Researcher: The target is a Methanobacterium OB-fold nucleic acid binding protein (tRNA/helicase type), or one domain of it: MVRRIQNNKNQGWEEVKDPEDSIWRPEAIGDEISGIYLCKETDVGIYHSNKYTLETDNGEVDVFGSAVLDKKFDDIPIGYEVKIIYQGEKPSKPPKKPFKLFQVFKRSVNPD

The starting binder is a nanobody: QVQLVQSGGGLVQAGGSLRLSCAASVRLSSILVMGWYRQAPGKQRELVADINKYDVAYYADSGKGRFTISRDNAKNTVYLQMNRLKPEDTAVYYCHAIFRSDGISYAWGQGTQVTVSS

Where do they meet?

Modeller: Numbering runs sequentially along each chain, with no antibody scheme. The target offers hydrophobic strand residues I36, L38 and C39, a stretch from P77 to G79, an acidic patch of E55, D57 and E60, and a loop around V109. The nanobody engages this surface with all three CDR loops and some framework. Nothing here comes from binding measurements, and every structure and outcome is a prediction.

Researcher: All edits are to the binder. Is Y106->L, in CDR3, a gain or a loss?

Modeller: A predicted loss. Leucine still rests on target V109, but binder H96 loses both its packing there and its backbone hydrogen bond. Binder R100 gains a hydrogen bond to the backbone of target D57, apparently too little to compensate. Y106 stays.

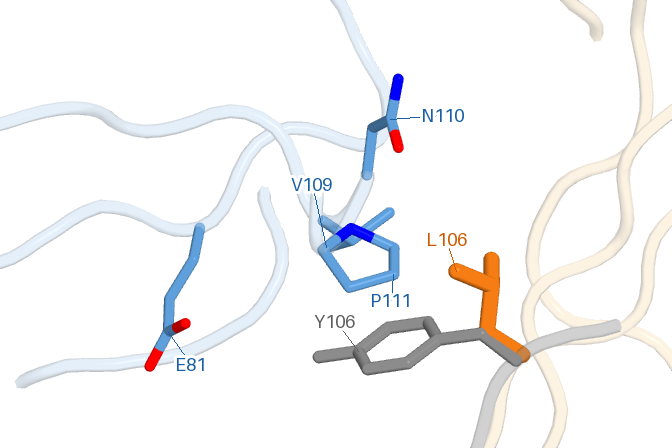
Y106->L near target V109, N110 and P111, with the old side chain gray, the new one orange and target residues blue. In every panel, a dashed line is a polar contact in that particular model; the discussion ignores those that don't recur across predictions.

Researcher: Does I98->L, also in CDR3, strengthen, weaken or preserve binding?

Modeller: It weakens it, by this estimate. Both isomers lie against target G79 and V109, but with leucine, binder H96 stops packing against V109. Moving the branch point along the side chain may spoil the local fit, so I98 remains.

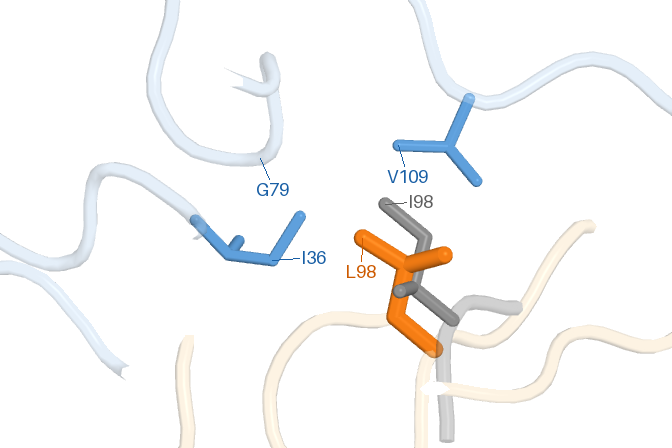
I98->L beside target I36, G79 and V109.

Researcher: Does Y106->F enhance affinity over the working design?

Modeller: No, predicted affinity is comparable. Phenylalanine keeps the contact with target V109 and adds one with N110. The tyrosine hydroxyl seems dispensable here, but the edit is not kept.

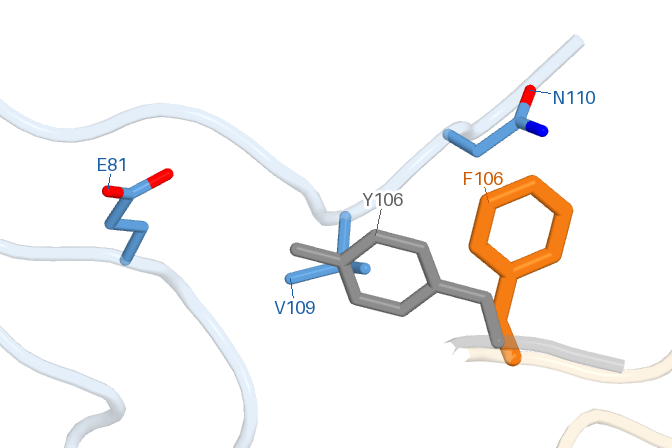
Y106->F with target E81, V109 and N110.

Researcher: How does D102->E, in CDR3, fare?

Modeller: About equally in the prediction. Neither acid holds a lasting contact with the target, and the charge is unchanged. Binder W108 loses touch with target P111 at no evident cost. D102 stays.

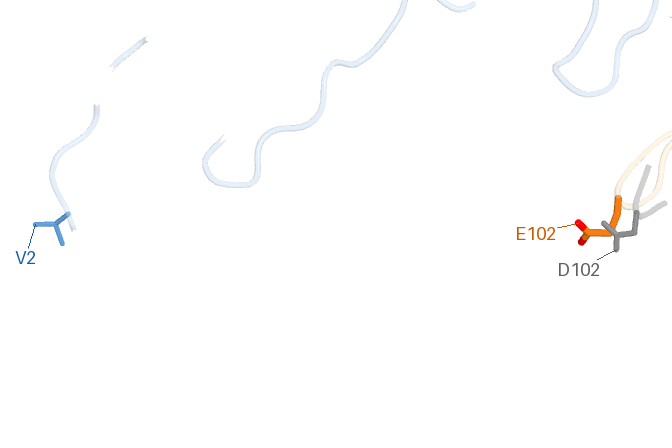
D102->E near target V2.

Researcher: Is R100->Y an upgrade or a downgrade?

Modeller: A large predicted downgrade. This CDR3 arginine forms a salt bridge with target E55 and a hydrogen bond to the backbone of T56. Tyrosine has no positive charge to offer the acidic patch, which may be why the variant cannot be placed reliably on the target. Arginine stays.

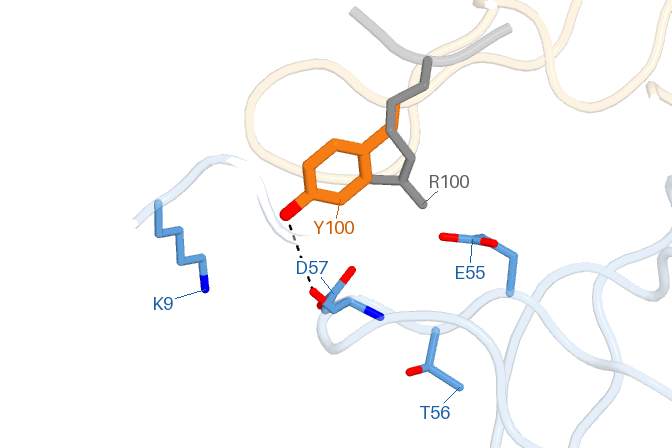
R100->Y among target K9, E55, T56 and D57.

Researcher: Is L32->N, in CDR1, a gain or a loss?

Modeller: Seemingly a heavy loss. Leucine lies against target E55, whereas the asparagine variant has no dependable binding arrangement. Glutamate has a nonpolar stem, and covering it with leucine may matter more than offering a polar partner. The edit is dropped.

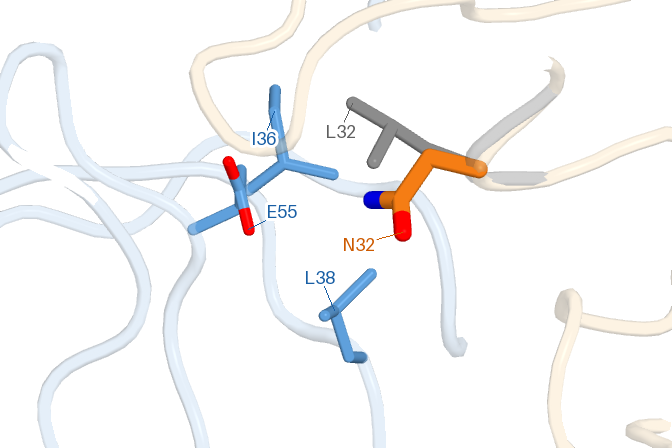
L32->N near target I36, L38 and E55, with the variant overlaid on the earlier design's pose.

Researcher: What is your estimate for D102->G?

Modeller: Binding is preserved, by this estimate. Glycine, like aspartate, makes no regular target contact. Binder H96 loses its hydrogen bond to target V109, while binder W108 gains packing there. Position 102 appears tolerant, and the working design is unchanged.

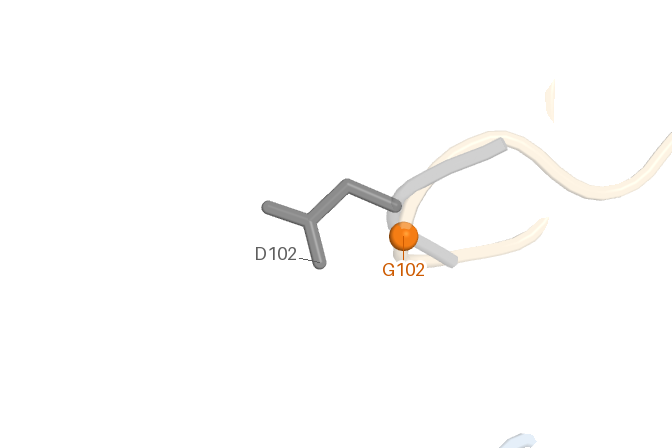
D102->G with the old binder overlaid on the new pose and no target residue close enough to draw.

Researcher: Does Y58->W, in CDR2, enhance affinity?

Modeller: Yes, predicted affinity is enhanced. Both rings sit on target P77 and I78, and the broader indole plausibly covers that nonpolar surface more fully. The gain comes although binder W108 loses contact with target P111. W58 enters the working design.

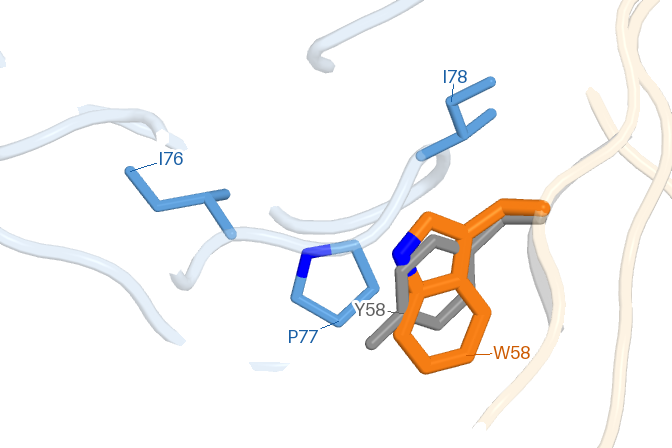
Y58->W against target I76, P77 and I78.

Researcher: How does D50->E, in CDR2, fare against that design?

Modeller: Far worse in the prediction. Glutamate still touches target I78, but binder V56 loses its contact with I78 and binder H96 its hydrogen bond to target V109. A longer charged side chain probably crowds this hydrophobic spot and disturbs the fit. It is not adopted.

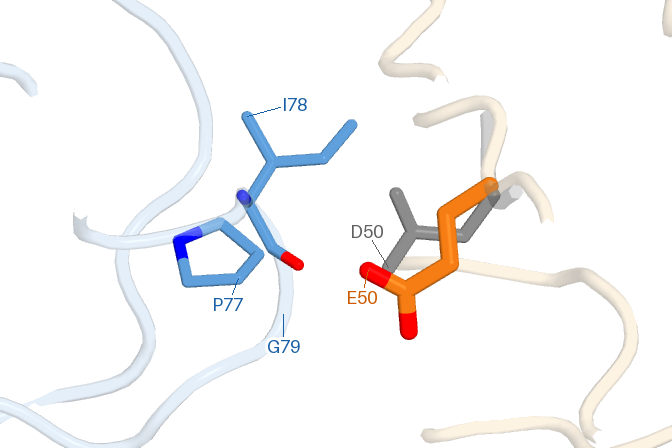
D50->E beside target P77, I78 and G79.

Researcher: Is Y54->P, in CDR2, an upgrade or a downgrade?

Modeller: A severe computed downgrade, with no trustworthy placement on the target. Tyrosine both leans on target E60 and hydrogen-bonds to it. Proline cannot supply that bond, and its constrained backbone may also distort the loop. Y54 is retained.

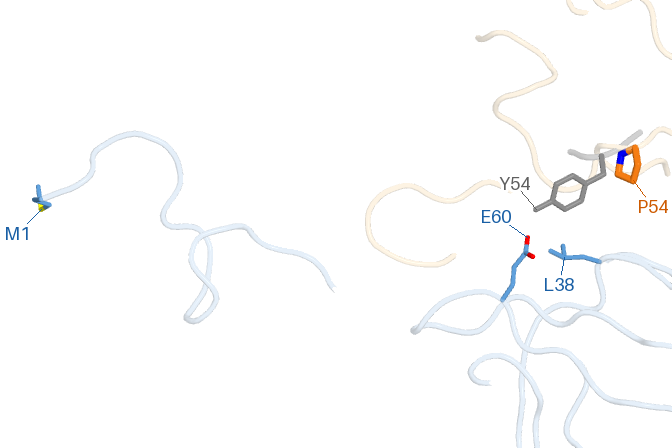
Y54->P near target M1, L38 and E60.

Researcher: Is K53->Q, next door, a gain or a loss?

Modeller: A predicted loss. Lysine forms a salt bridge with target E60, while neutral glutamine only grazes E60 and L38. Polarity alone seems a poor substitute for positive charge here, so K53 stays.

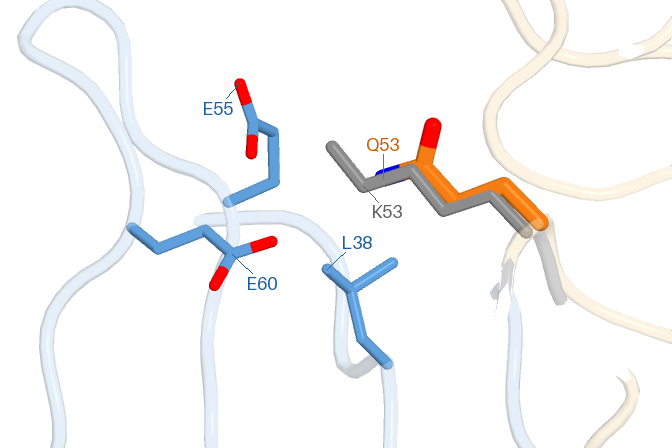
K53->Q with target L38, E55 and E60.

Researcher: With W58 in place, does Y106->L strengthen, weaken or preserve binding?

Modeller: It again weakens it, by this estimate. Tyrosine now lies against target V109 and N110 and hydrogen-bonds to N110. Leucine keeps the packing without that bond, and binder H96 again loses its hydrogen bond to V109. D102->G sheds the H96 bond harmlessly, however, so that is at most a partial explanation. Y106 remains.

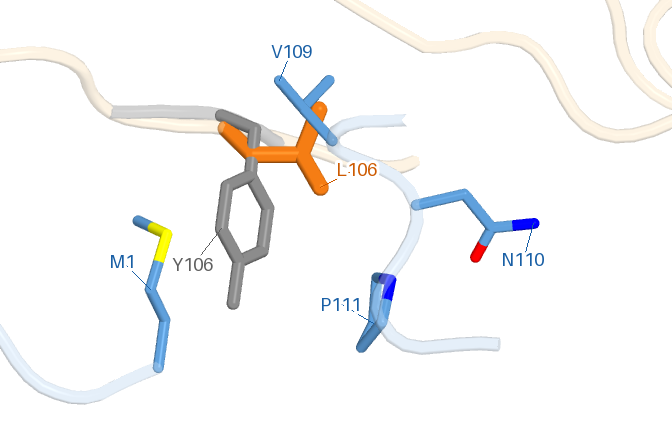
Y106->L near target V109, N110 and P111, with the old binder overlaid on the new pose.

Researcher: Does Y54->I enhance affinity?

Modeller: No, predicted affinity is diminished. Isoleucine keeps no stable target contact, giving up both the packing and the hydrogen bond at target E60. Together with the proline result, this suggests that tyrosine's reach and hydroxyl suit the position, though their contributions cannot be separated. The edit is discarded.

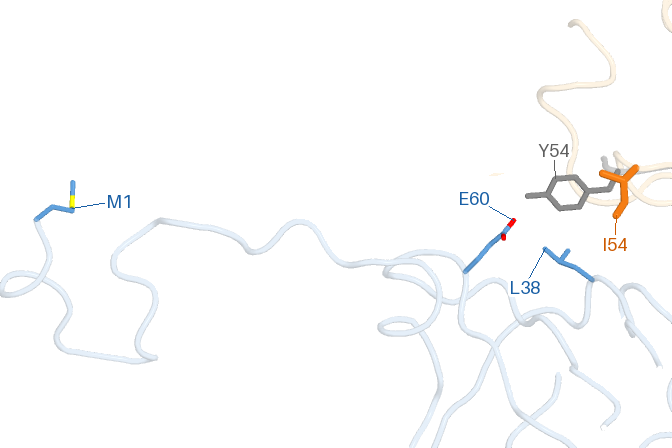
Y54->I near target M1, L38 and E60.

Researcher: How does W58->L fare?

Modeller: Much worse in the prediction. Tryptophan covers target P77 and I78, but with leucine the complex has no convincing arrangement. Tyrosine also holds this patch, so a broad aromatic face seems to matter beyond hydrophobicity alone. W58 stays.

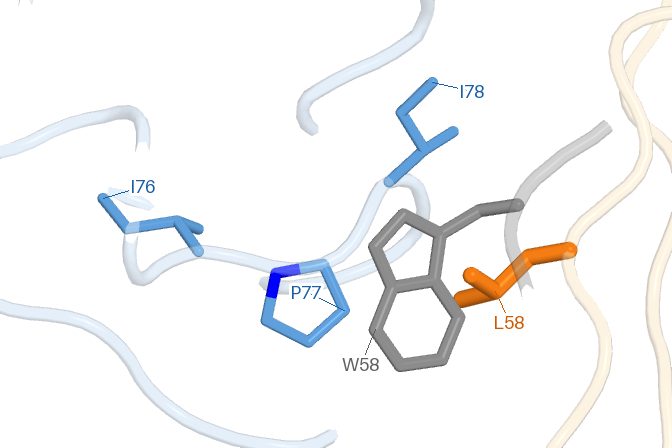
W58->L beside target I76, P77 and I78.

Researcher: Is N52->S, in CDR2, an upgrade or a downgrade?

Modeller: A predicted upgrade. Serine preserves asparagine's hydrogen bond to the backbone of target L38 and also packs against that residue. Binder L32 now reaches L38 too, and binder Y54 reaches target L38 and C39. The smaller side chain probably lets the loops settle closer to the strand. S52 joins the working design.

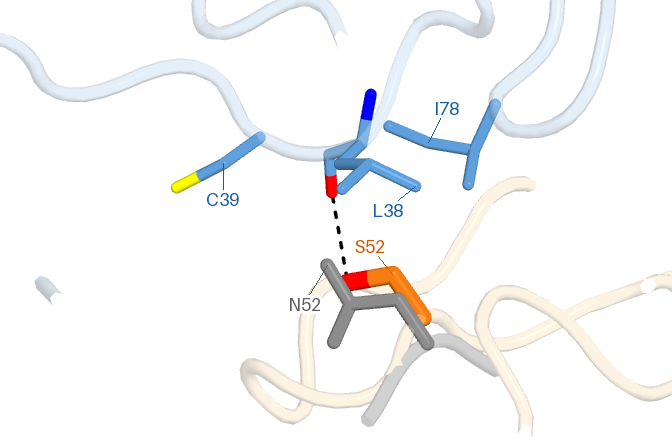
N52->S with target L38, C39 and I78.

Researcher: Is V33->M, in CDR1, a gain or a loss?

Modeller: Seemingly a large loss. Methionine keeps valine's contacts with target I78 and G79 and adds L38. However, binder D50 loses contact with I78, and binder I98 with G79. The longer side chain may wedge its neighbours away from the surface, so V33 stays.

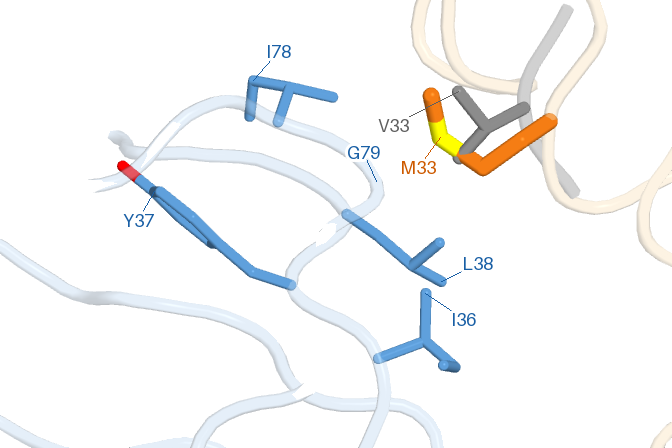
V33->M among target I36, Y37, L38, I78 and G79.

Researcher: Does D50->S strengthen, weaken or preserve binding?

Modeller: It strengthens it, by this estimate. Aspartate merely presses against target I78, whereas serine hydrogen-bonds to its backbone. A small neutral donor plausibly suits a spot where an acid finds no charged partner, which also fits the glutamate result. S50 is carried forward.

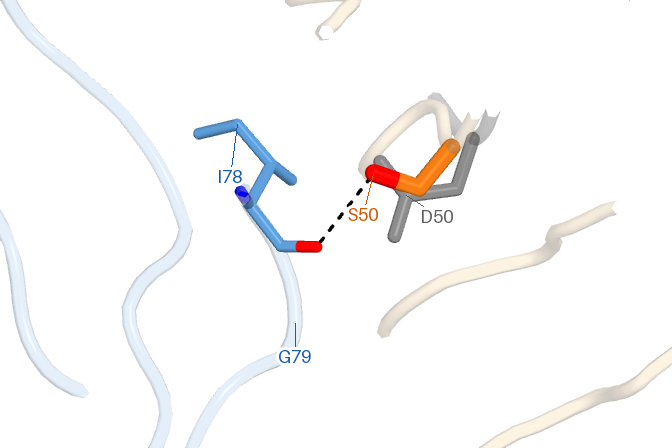
D50->S beside target I78 and G79.

Researcher: Does Y106->V enhance affinity over the working design?

Modeller: No, computed affinity is comparable. Tyrosine here touches target V109, N110 and P111, and valine keeps V109 and P111. A ring therefore seems unnecessary, at least in this design. The contacts do not clearly explain why valine is tolerated when leucine, in earlier designs, is not. Y106 stays.

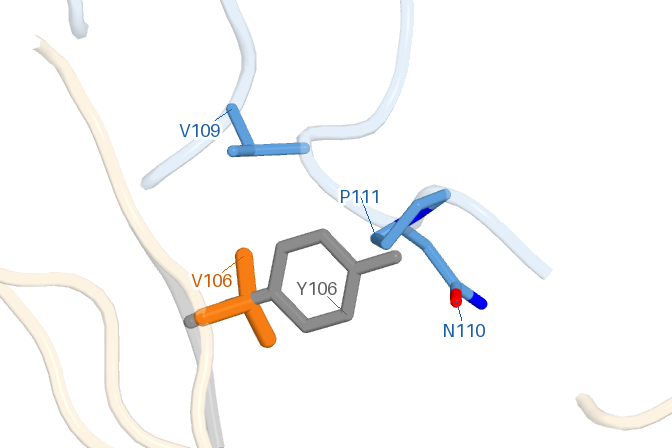
Y106->V with target V109, N110 and P111.

Researcher: Which design comes out best overall?

Modeller: The one carrying D50->S + N52->S + Y58->W, all in CDR2. It is predicted to bind far better than the start, and its interface is modelled with confidence. Its sequence is: QVQLVQSGGGLVQAGGSLRLSCAASVRLSSILVMGWYRQAPGKQRELVASISKYDVAWYADSGKGRFTISRDNAKNTVYLQMNRLKPEDTAVYYCHAIFRSDGISYAWGQGTQVTVSS

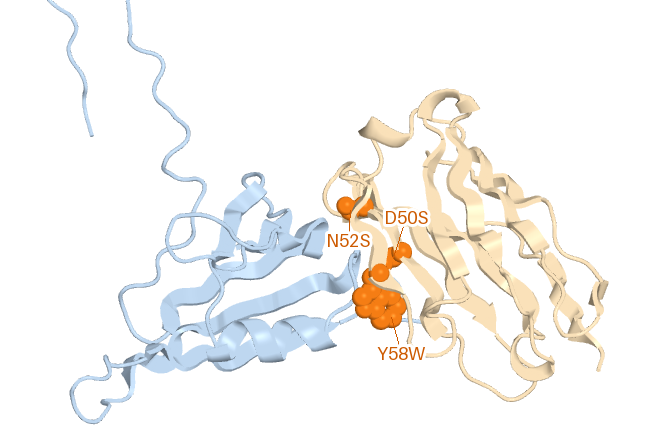
The whole final complex, with the target pale blue, the binder pale orange and side chains that differ from the start as orange spheres.

Researcher: What does this target want from a binder?

Modeller: The predictions favor a close fit around target L38 and the P77 to G79 stretch. That means small hydrogen-bonding side chains at binder positions 50 and 52, where serines meet the backbones of target I78 and L38. It also means a broad aromatic at binder 58, preferably tryptophan, over target P77 and I78, and compact branched hydrophobes, binder V33 and I98, against target G79.

At the acidic patch, they favor positive charge, with binder K53 facing target E60 and binder R100 facing target E55 and D57. Binder Y54 adds a ring and a hydrogen bond at E60, and binder L32 covers E55. There is more freedom at binder 102, which accepts glutamate or glycine, and at 106, which accepts phenylalanine or valine.

On these predictions, avoid longer side chains at binder 33 and 50, neutral replacements at 53 and 100, asparagine at 32, proline or isoleucine at 54, and leucine at 58, 98 or 106.